The starting design was an 88-residue helical minibinder against a peptidoglycan-binding domain-containing protein from an unclassified Streptomyces.

Target sequence: MRTTPSAAPSEPTAGTPTTTDAPPAAGQHSGSPSTTPPAPASPTAPSEKRTLRRHDTGPEVVDLQRRLAQLGLWSLPLRGRYDRHLDDAAQRFQAKYGVRGDPPGVYGPATRQRLESLTS

Starting binder: NYRDAYYYVAYDFVYEGAKGASDAEKRRIFNDLTSARSVDEFFRKFNDYFRRYKGKTITRAKLERILEAYENPDKFEEGDRLIRELLQ

A model of the two together, with the target as the first chain:
């Protein structure tokens, strides 16, 4: 009687993904109330943060994408390019959270303030 | 092969093509599409969803054109045009 079972590759052990699915953002936020203002670096203050919009690129765009991902509104690569998909995601964020001070799809001061208050 | 492109095509499909799907269904469709391990698998899955939600199908060649556009950041606007035509 011959029976030679072919070598079976080891199955991937079912590593339990133990994903804490709805994980509360781990409360590692020890708010850091750094009161000191530091370097008065630049005198141009009023808009210390730029409005971002279609075609912009750079690390500020990556940060926007990352924050939207924290809310489940961005599932695409973090490429740091403000493409149509990011325009759409910003519009959905604005609609979902009632942001009204910026043009649709534009990450201006109102949208930024709301998003940053919801993310880390 | 087309890893990033699967994400962009799946994104557009769930937000433009799968009208009426709940957020949970959109996430499930997105994850299913982006889990494809080959273009053949992506194409079959995409056409099954496309038939269910839009009542039509796409040829393999047309879908590959869209995927190729989304693999090149300089061609994203061409990809946008193609996917909009598809999902109308």
């Amino acid at each position: 009687m011959r029976t030679t079972p072919s070598a079976a590759p080891s199955e991937p052990t079912a590593g339990t993904p133990t994903t804490t699915d709805a994980p509360p953002a781990a409360g590692q936020h020890s708010g850091s109330p750094s009161t000191t203002p530091p370097a008065p670096a630049s005198p141009t203050a009023p808009s210390e943060k730029r409005t971002l919009r279609r075609h912009d690129t750079g690390p500020e765009v990556v940060d926007l994408q990352r924050r939207l991902a924290q809310l489940g509104l961005w599932s695409l690569p973090l490429r740091g390019r403000y493409d149509r998909h990011l325009d759409d995601a910003a519009q959905r964020f604005q609609a979902k959270y009632g942001v009204r001070g910026d043009p649709p799809g534009v990450y201006g001061p109102a949208t930024r303030q709301r998003l940053e208050s919801l993310t880390s | 092969n087309y890893r990033d492109a699967y994400y962009y095509v799946a994104y557009d499909f769930v937000y433009e093509g799968a009208k009426g799907a709940s957020d949970a269904e959109k996430r499930r469709i997105f994850n299913d599409l982006t889990s494809a391990r080959s273009v053949d698998e992506f194409f079959r899955k995409f056409n099954d969803y496309f038939r269910r939600y839009k009542g039509k199908t796409i040829t393999r060649a047309k879908l590959e054109r869209i995927l190729e556009a989304y693999e090149n950041p300089d061609k994203f606007e061409e990809g946008d045009r193609l996917i909009r035509e598809l999902l109308q």

All structures and binding outcomes here were computed, not measured.

Helix 1 supplied most of the interface. Binder D4 and Y7 rested on target P77, while Y8 lay against target L76, P77, R79 and H85. Y11 met target L76 and H85 and hydrogen-bonded to target R92, which Y15 also touched. D12 formed a salt bridge with target R84 and a hydrogen bond with target H85. From the binder's other helices, F30 reached target S75, Y70 engaged target R84 and H85, F76 leaned on target R79, and D80 paired with target R84.

## Variant 1: Y70W/F76I

Y70W/F76I was predicted to bind more tightly than the starting design. In helix 4, tryptophan kept the packing on target H85, lost tyrosine's hydrogen bond to target R84 and gained a backbone hydrogen bond to target R79. The smaller I76 in helix 5 only grazed target R79 and R81. The new bond may have helped, but neither mutation was tested alone. This variant became the incumbent.

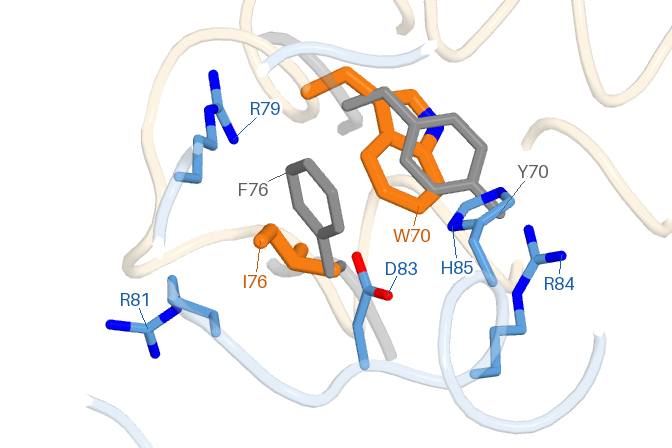
Y70W/F76I near target R79, R84 and H85, with old side chains gray, new ones orange and target residues blue. The close-ups each come from a single predicted structure, whose polar contacts are dashed; the discussion ignores those that don't recur across predictions.

## Variant 2: Y11I/D12E

For Y11I/D12E, the computed verdict was a badly impaired binder, with no reliable pose. Isoleucine lacks the hydroxyl that linked the incumbent's Y11 to target D88 and R92. Glutamate kept D12's charge, though its extra length may have fitted target R84 and H85 poorly.

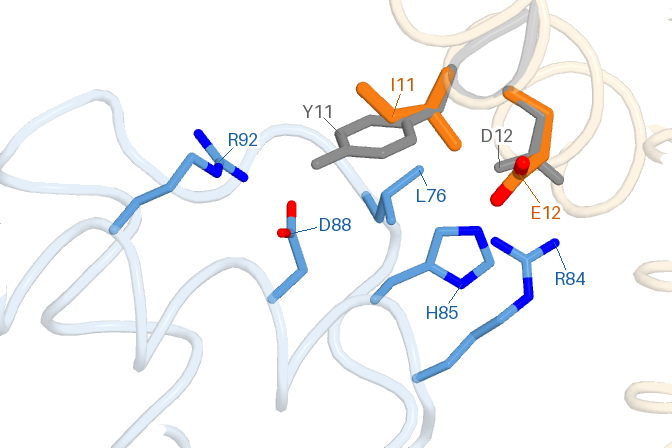
Y11I/D12E laid onto the earlier pose, beside target L76, R84, H85, D88 and R92.

## Variant 3: D4N/E71L

With D4N/E71L, the binder's predicted grip loosened sharply, and its placement became uncertain. Both positions had held target R79, D4 through a salt bridge and E71 through a backbone hydrogen bond. Removing two negative charges near that arginine was a plausible cause.

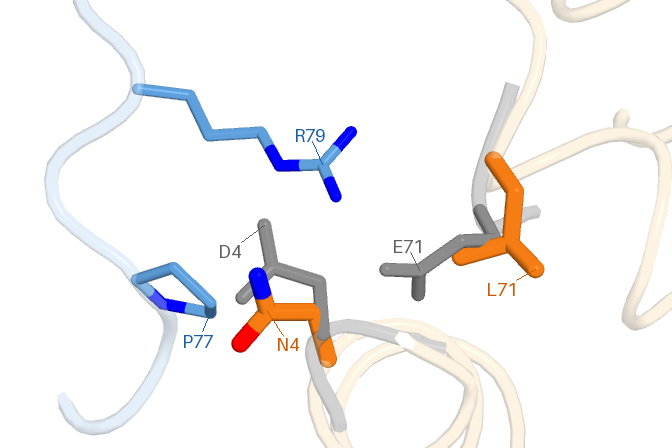
D4N/E71L with target P77 and R79.

## Variant 4: F30Q/R84E

F30Q/R84E was expected to bind far more loosely than the incumbent. In helix 2, glutamine replaced the ring's packing on target S75 with a hydrogen bond. Binder position 84 made no lasting contact before or after. That cast suspicion on the lost ring, without isolating it.

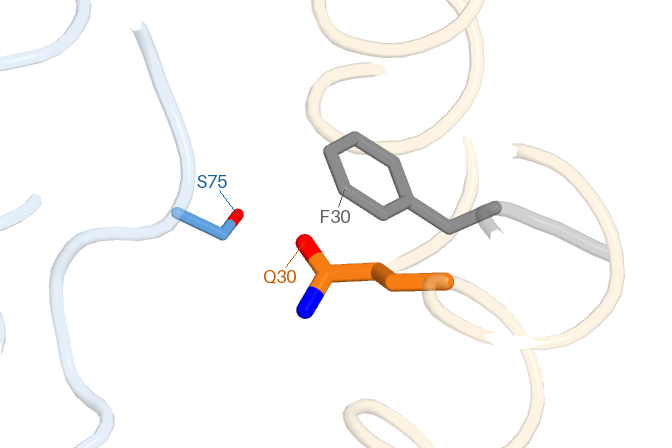
F30Q beside target S75.

## Variant 5: Y8V/F30V

The prediction for Y8V/F30V was severe impairment, and no dependable pose emerged. Valine is short and branched, so it probably could neither span the four target residues under Y8 nor replace F30 against target S75.

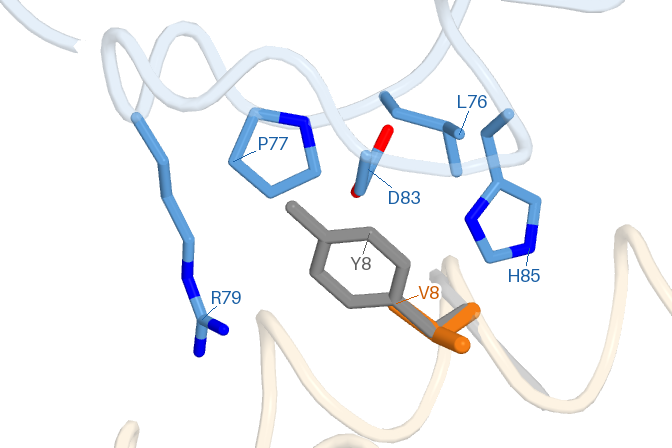
Y8V placed on the earlier pose, among target L76, P77, R79 and H85.

## Variant 6: Y8A/F30Y

Introducing Y8A/F30Y greatly weakened the modelled grip and left the pose unresolved. F30Y added only a hydroxyl, whereas Y8A removed a ring from the middle of the interface. The latter was the larger chemical change, but either could have hurt.

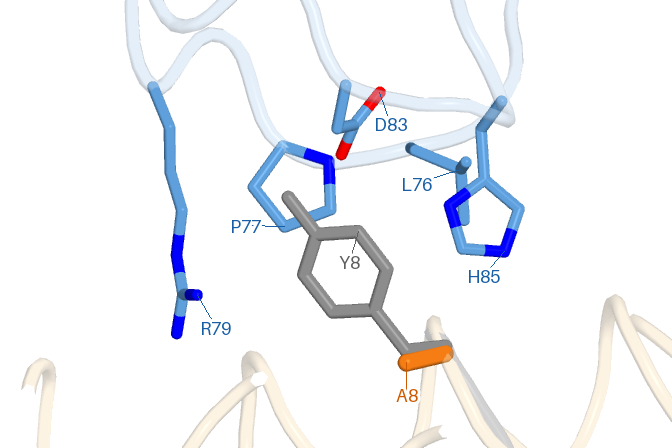
Y8A overlaid on the earlier pose, with target L76, P77, R79 and H85.

## Variant 7: D4P/P73A

D4P/P73A gave a much looser binder in the prediction, with no trustworthy placement. Proline removed D4's charge pairing with target R79 and may have disturbed helix 1. Binder P73 had only brushed target R79 and R81, although alanine could have made its loop more flexible.

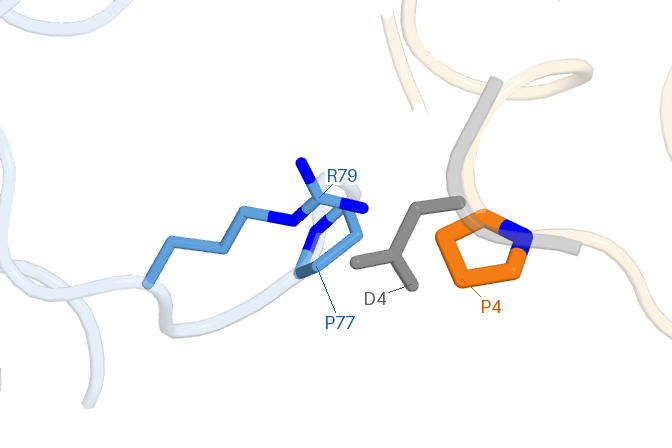
D4P next to target P77 and R79.

## Variant 8: Y8A/Y11R

Y8A/Y11R came back as heavily impaired in computed binding, again without a settled pose. Both helix 1 rings covering target L76 and H85 were gone. Arginine could in principle pair with target D88, but it would also bring positive charge near target R92.

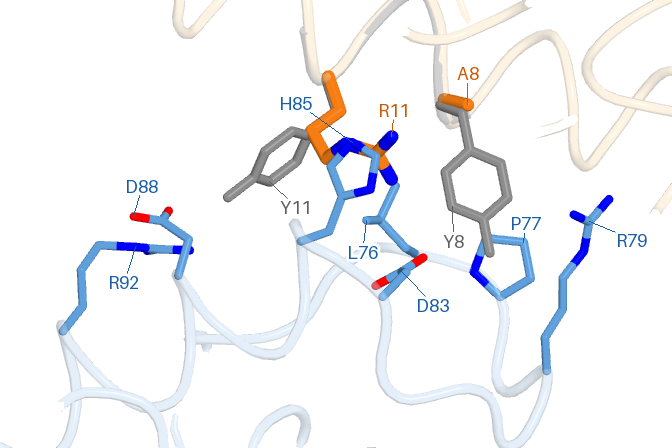
Y8A/Y11R on the earlier pose, facing target L76, H85, D88 and R92.

## Variant 9: Y15R/W70Y

Y15R/W70Y tightened the predicted grip. Y15 had no stable contact in the incumbent, whereas R15 formed a salt bridge with target D88. The restored Y70 recovered its hydrogen bond to target R84 and kept the backbone bond to target R79, which therefore did not require tryptophan.

Elsewhere, binder D74 gained a salt bridge with target R81, and D12 lost its hydrogen bond to target H85. The added charge pairs may explain the gain. Both mutations went into the new incumbent.

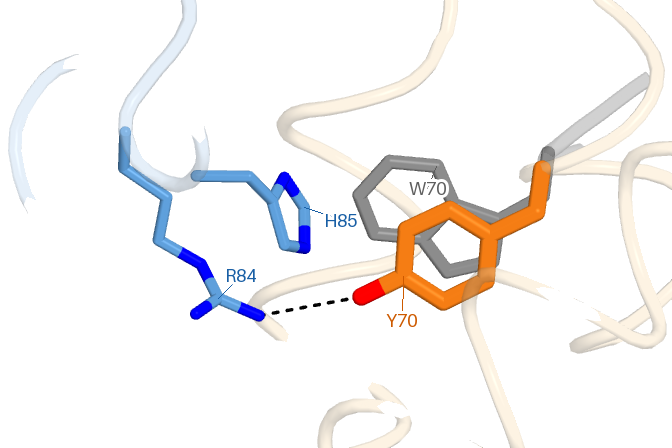
W70Y with target R84 and H85.

## Variant 10: K45R/R84D

K45R/R84D was modelled as a tighter binder than the incumbent. Binder R84 had sat close to the target's own R84, and aspartate turned that like-charge encounter into a salt bridge. D12 also regained its bond to target H85, I76 settled against target D83, and E77 hydrogen-bonded to target H55.

Position 45 in helix 3 had no persistent contact either way, so the charge reversal seemed the likelier contributor. Both mutations were carried forward.

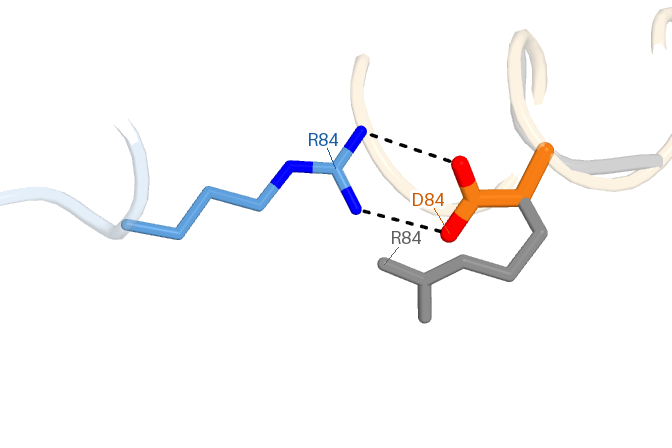
Binder R84D beside target R84, with the old binder laid onto the new pose.

## Variant 11: F30H/D74K

The computed call on F30H/D74K was an impaired binder. Histidine scarcely reached target S75, and lysine in the loop gave up D74's salt bridge with target R81. Y7's packing on target P77 and E77's bond to target H55 also disappeared, suggesting effects beyond the mutated sites.

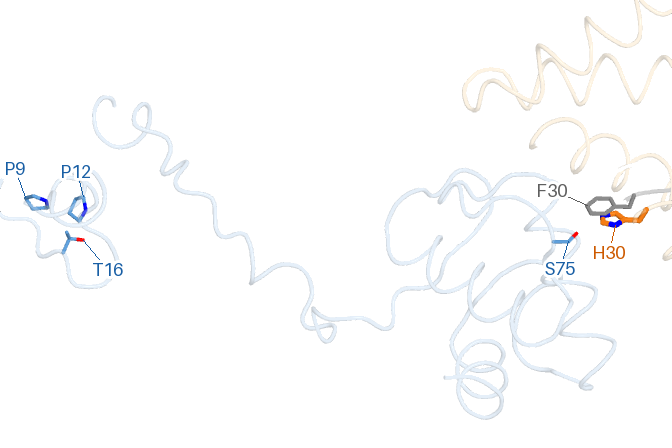
F30H with target S75, P9, P12 and T16.

## Variant 12: F30I/P73E

After F30I/P73E, the predicted hold was weaker. Isoleucine lost the contact with target S75, while E73 preserved proline's packing on target R79 and R81 and its backbone bond to the latter. The contacts pointed toward position 30, though lost loop rigidity remained possible.

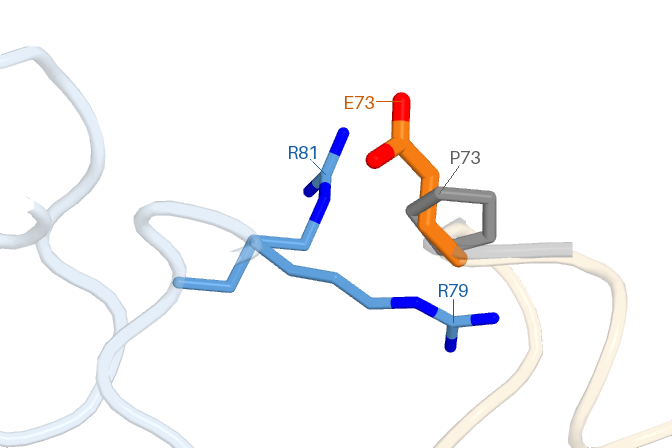
P73E against target R79 and R81.

## Variant 13: Y11K/E71L

Y11K/E71L was predicted to bind far more loosely than the incumbent. Lysine still touched target L76 and found a hydrogen bond to target S75, but abandoned target H85, D88 and R92. L71 lost the backbone bond to target R79, and D4 stopped packing against that arginine. The new bond apparently could not offset these losses.

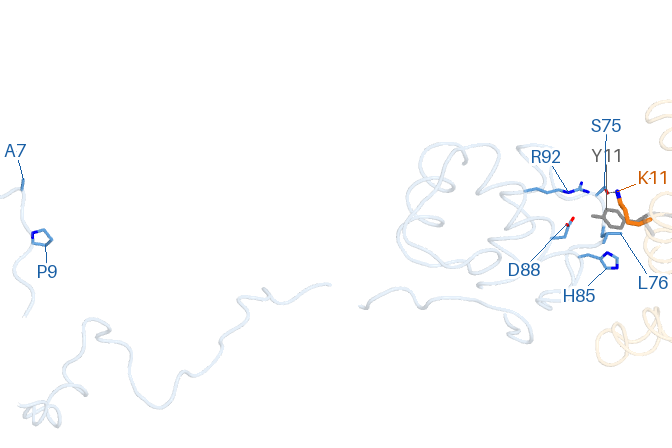
Y11K among target S75, L76, H85, D88 and R92.

## Variant 14: R15Y/F30Y

For R15Y/F30Y, the modelled result was a greatly impaired binder. Y15 contacted target A8 and P9, while Y30 touched target P9 and hydrogen-bonded to target S75. Meanwhile, target D88 lost both its salt bridge with R15 and its hydrogen bond with Y11. Contacts with the target's proline-rich, probably flexible N-terminal stretch seemed a poor exchange.

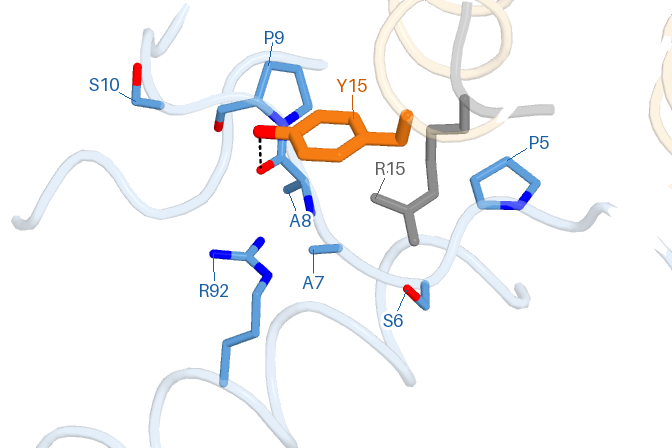
R15Y with target P5 through S10 and R92.

## Variant 15: V14S/R27H

V14S/R27H left the expected grip about where it was. Neither valine nor serine at binder position 14 made a sustained contact, and histidine gave up only R27's glancing touch on target P9. Both sites appeared peripheral, and the incumbent stayed.

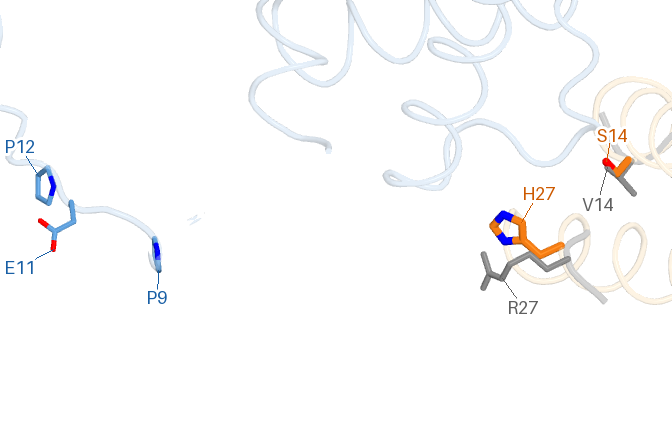
V14S/R27H with target P9, E11 and P12.

## Variant 16: Y7S/D12P

Y7S/D12P made predicted binding much looser. Serine still rested on target P77, but proline lost D12's bonds to target R84 and H85. Lacking a backbone NH, it may also have distorted helix 1. That would fit the wider losses: Y11's bond to target D88, and both D4's packing and E71's backbone bond at target R79.

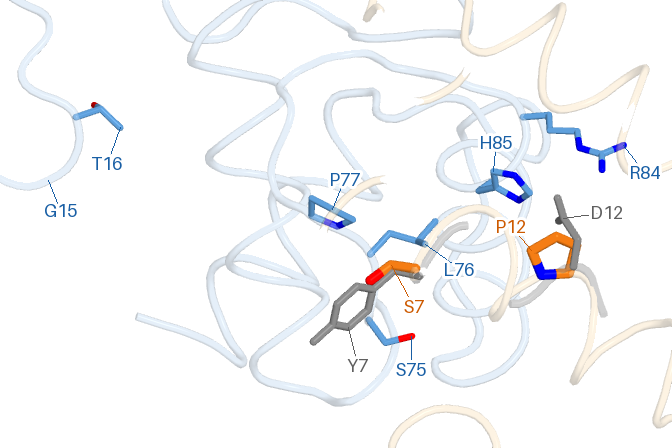
Y7S/D12P near target P77, R84 and H85.

## The final design

The best design was variant 10, which differed from the start by Y15R/K45R/F76I/R84D. It was predicted to bind far better than the starting design, with a confidently modelled interface.

Final binder: NYRDAYYYVAYDFVREGAKGASDAEKRRIFNDLTSARSVDEFFRRFNDYFRRYKGKTITRAKLERILEAYENPDKIEEGDRLIDELLQ

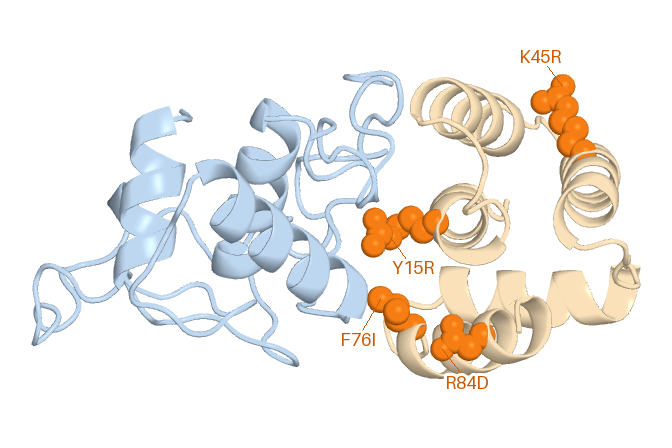
The final complex, with the target pale blue, the binder pale orange and side chains that differ from the start as orange spheres.

The predictions favored an aromatic face on helix 1, with Y7, Y8 and Y11 covering target L76, P77 and H85, supported by F30 at target S75. Around it, they favored acids facing the target's arginines: D4 for target R79, D74 for target R81, and D12, D80 and D84 for target R84. Target D88 was served by R15 and the Y11 hydroxyl, while binder positions 70, 71 and 73 added backbone bonds to target R79 and R81.

Because mutations came in pairs, individual preferences remained inferences. With that caveat, the predictions argued against replacing Y8, Y11 or F30, putting proline in helix 1, and removing acids or placing positive charge opposite target R79, R81 and R84.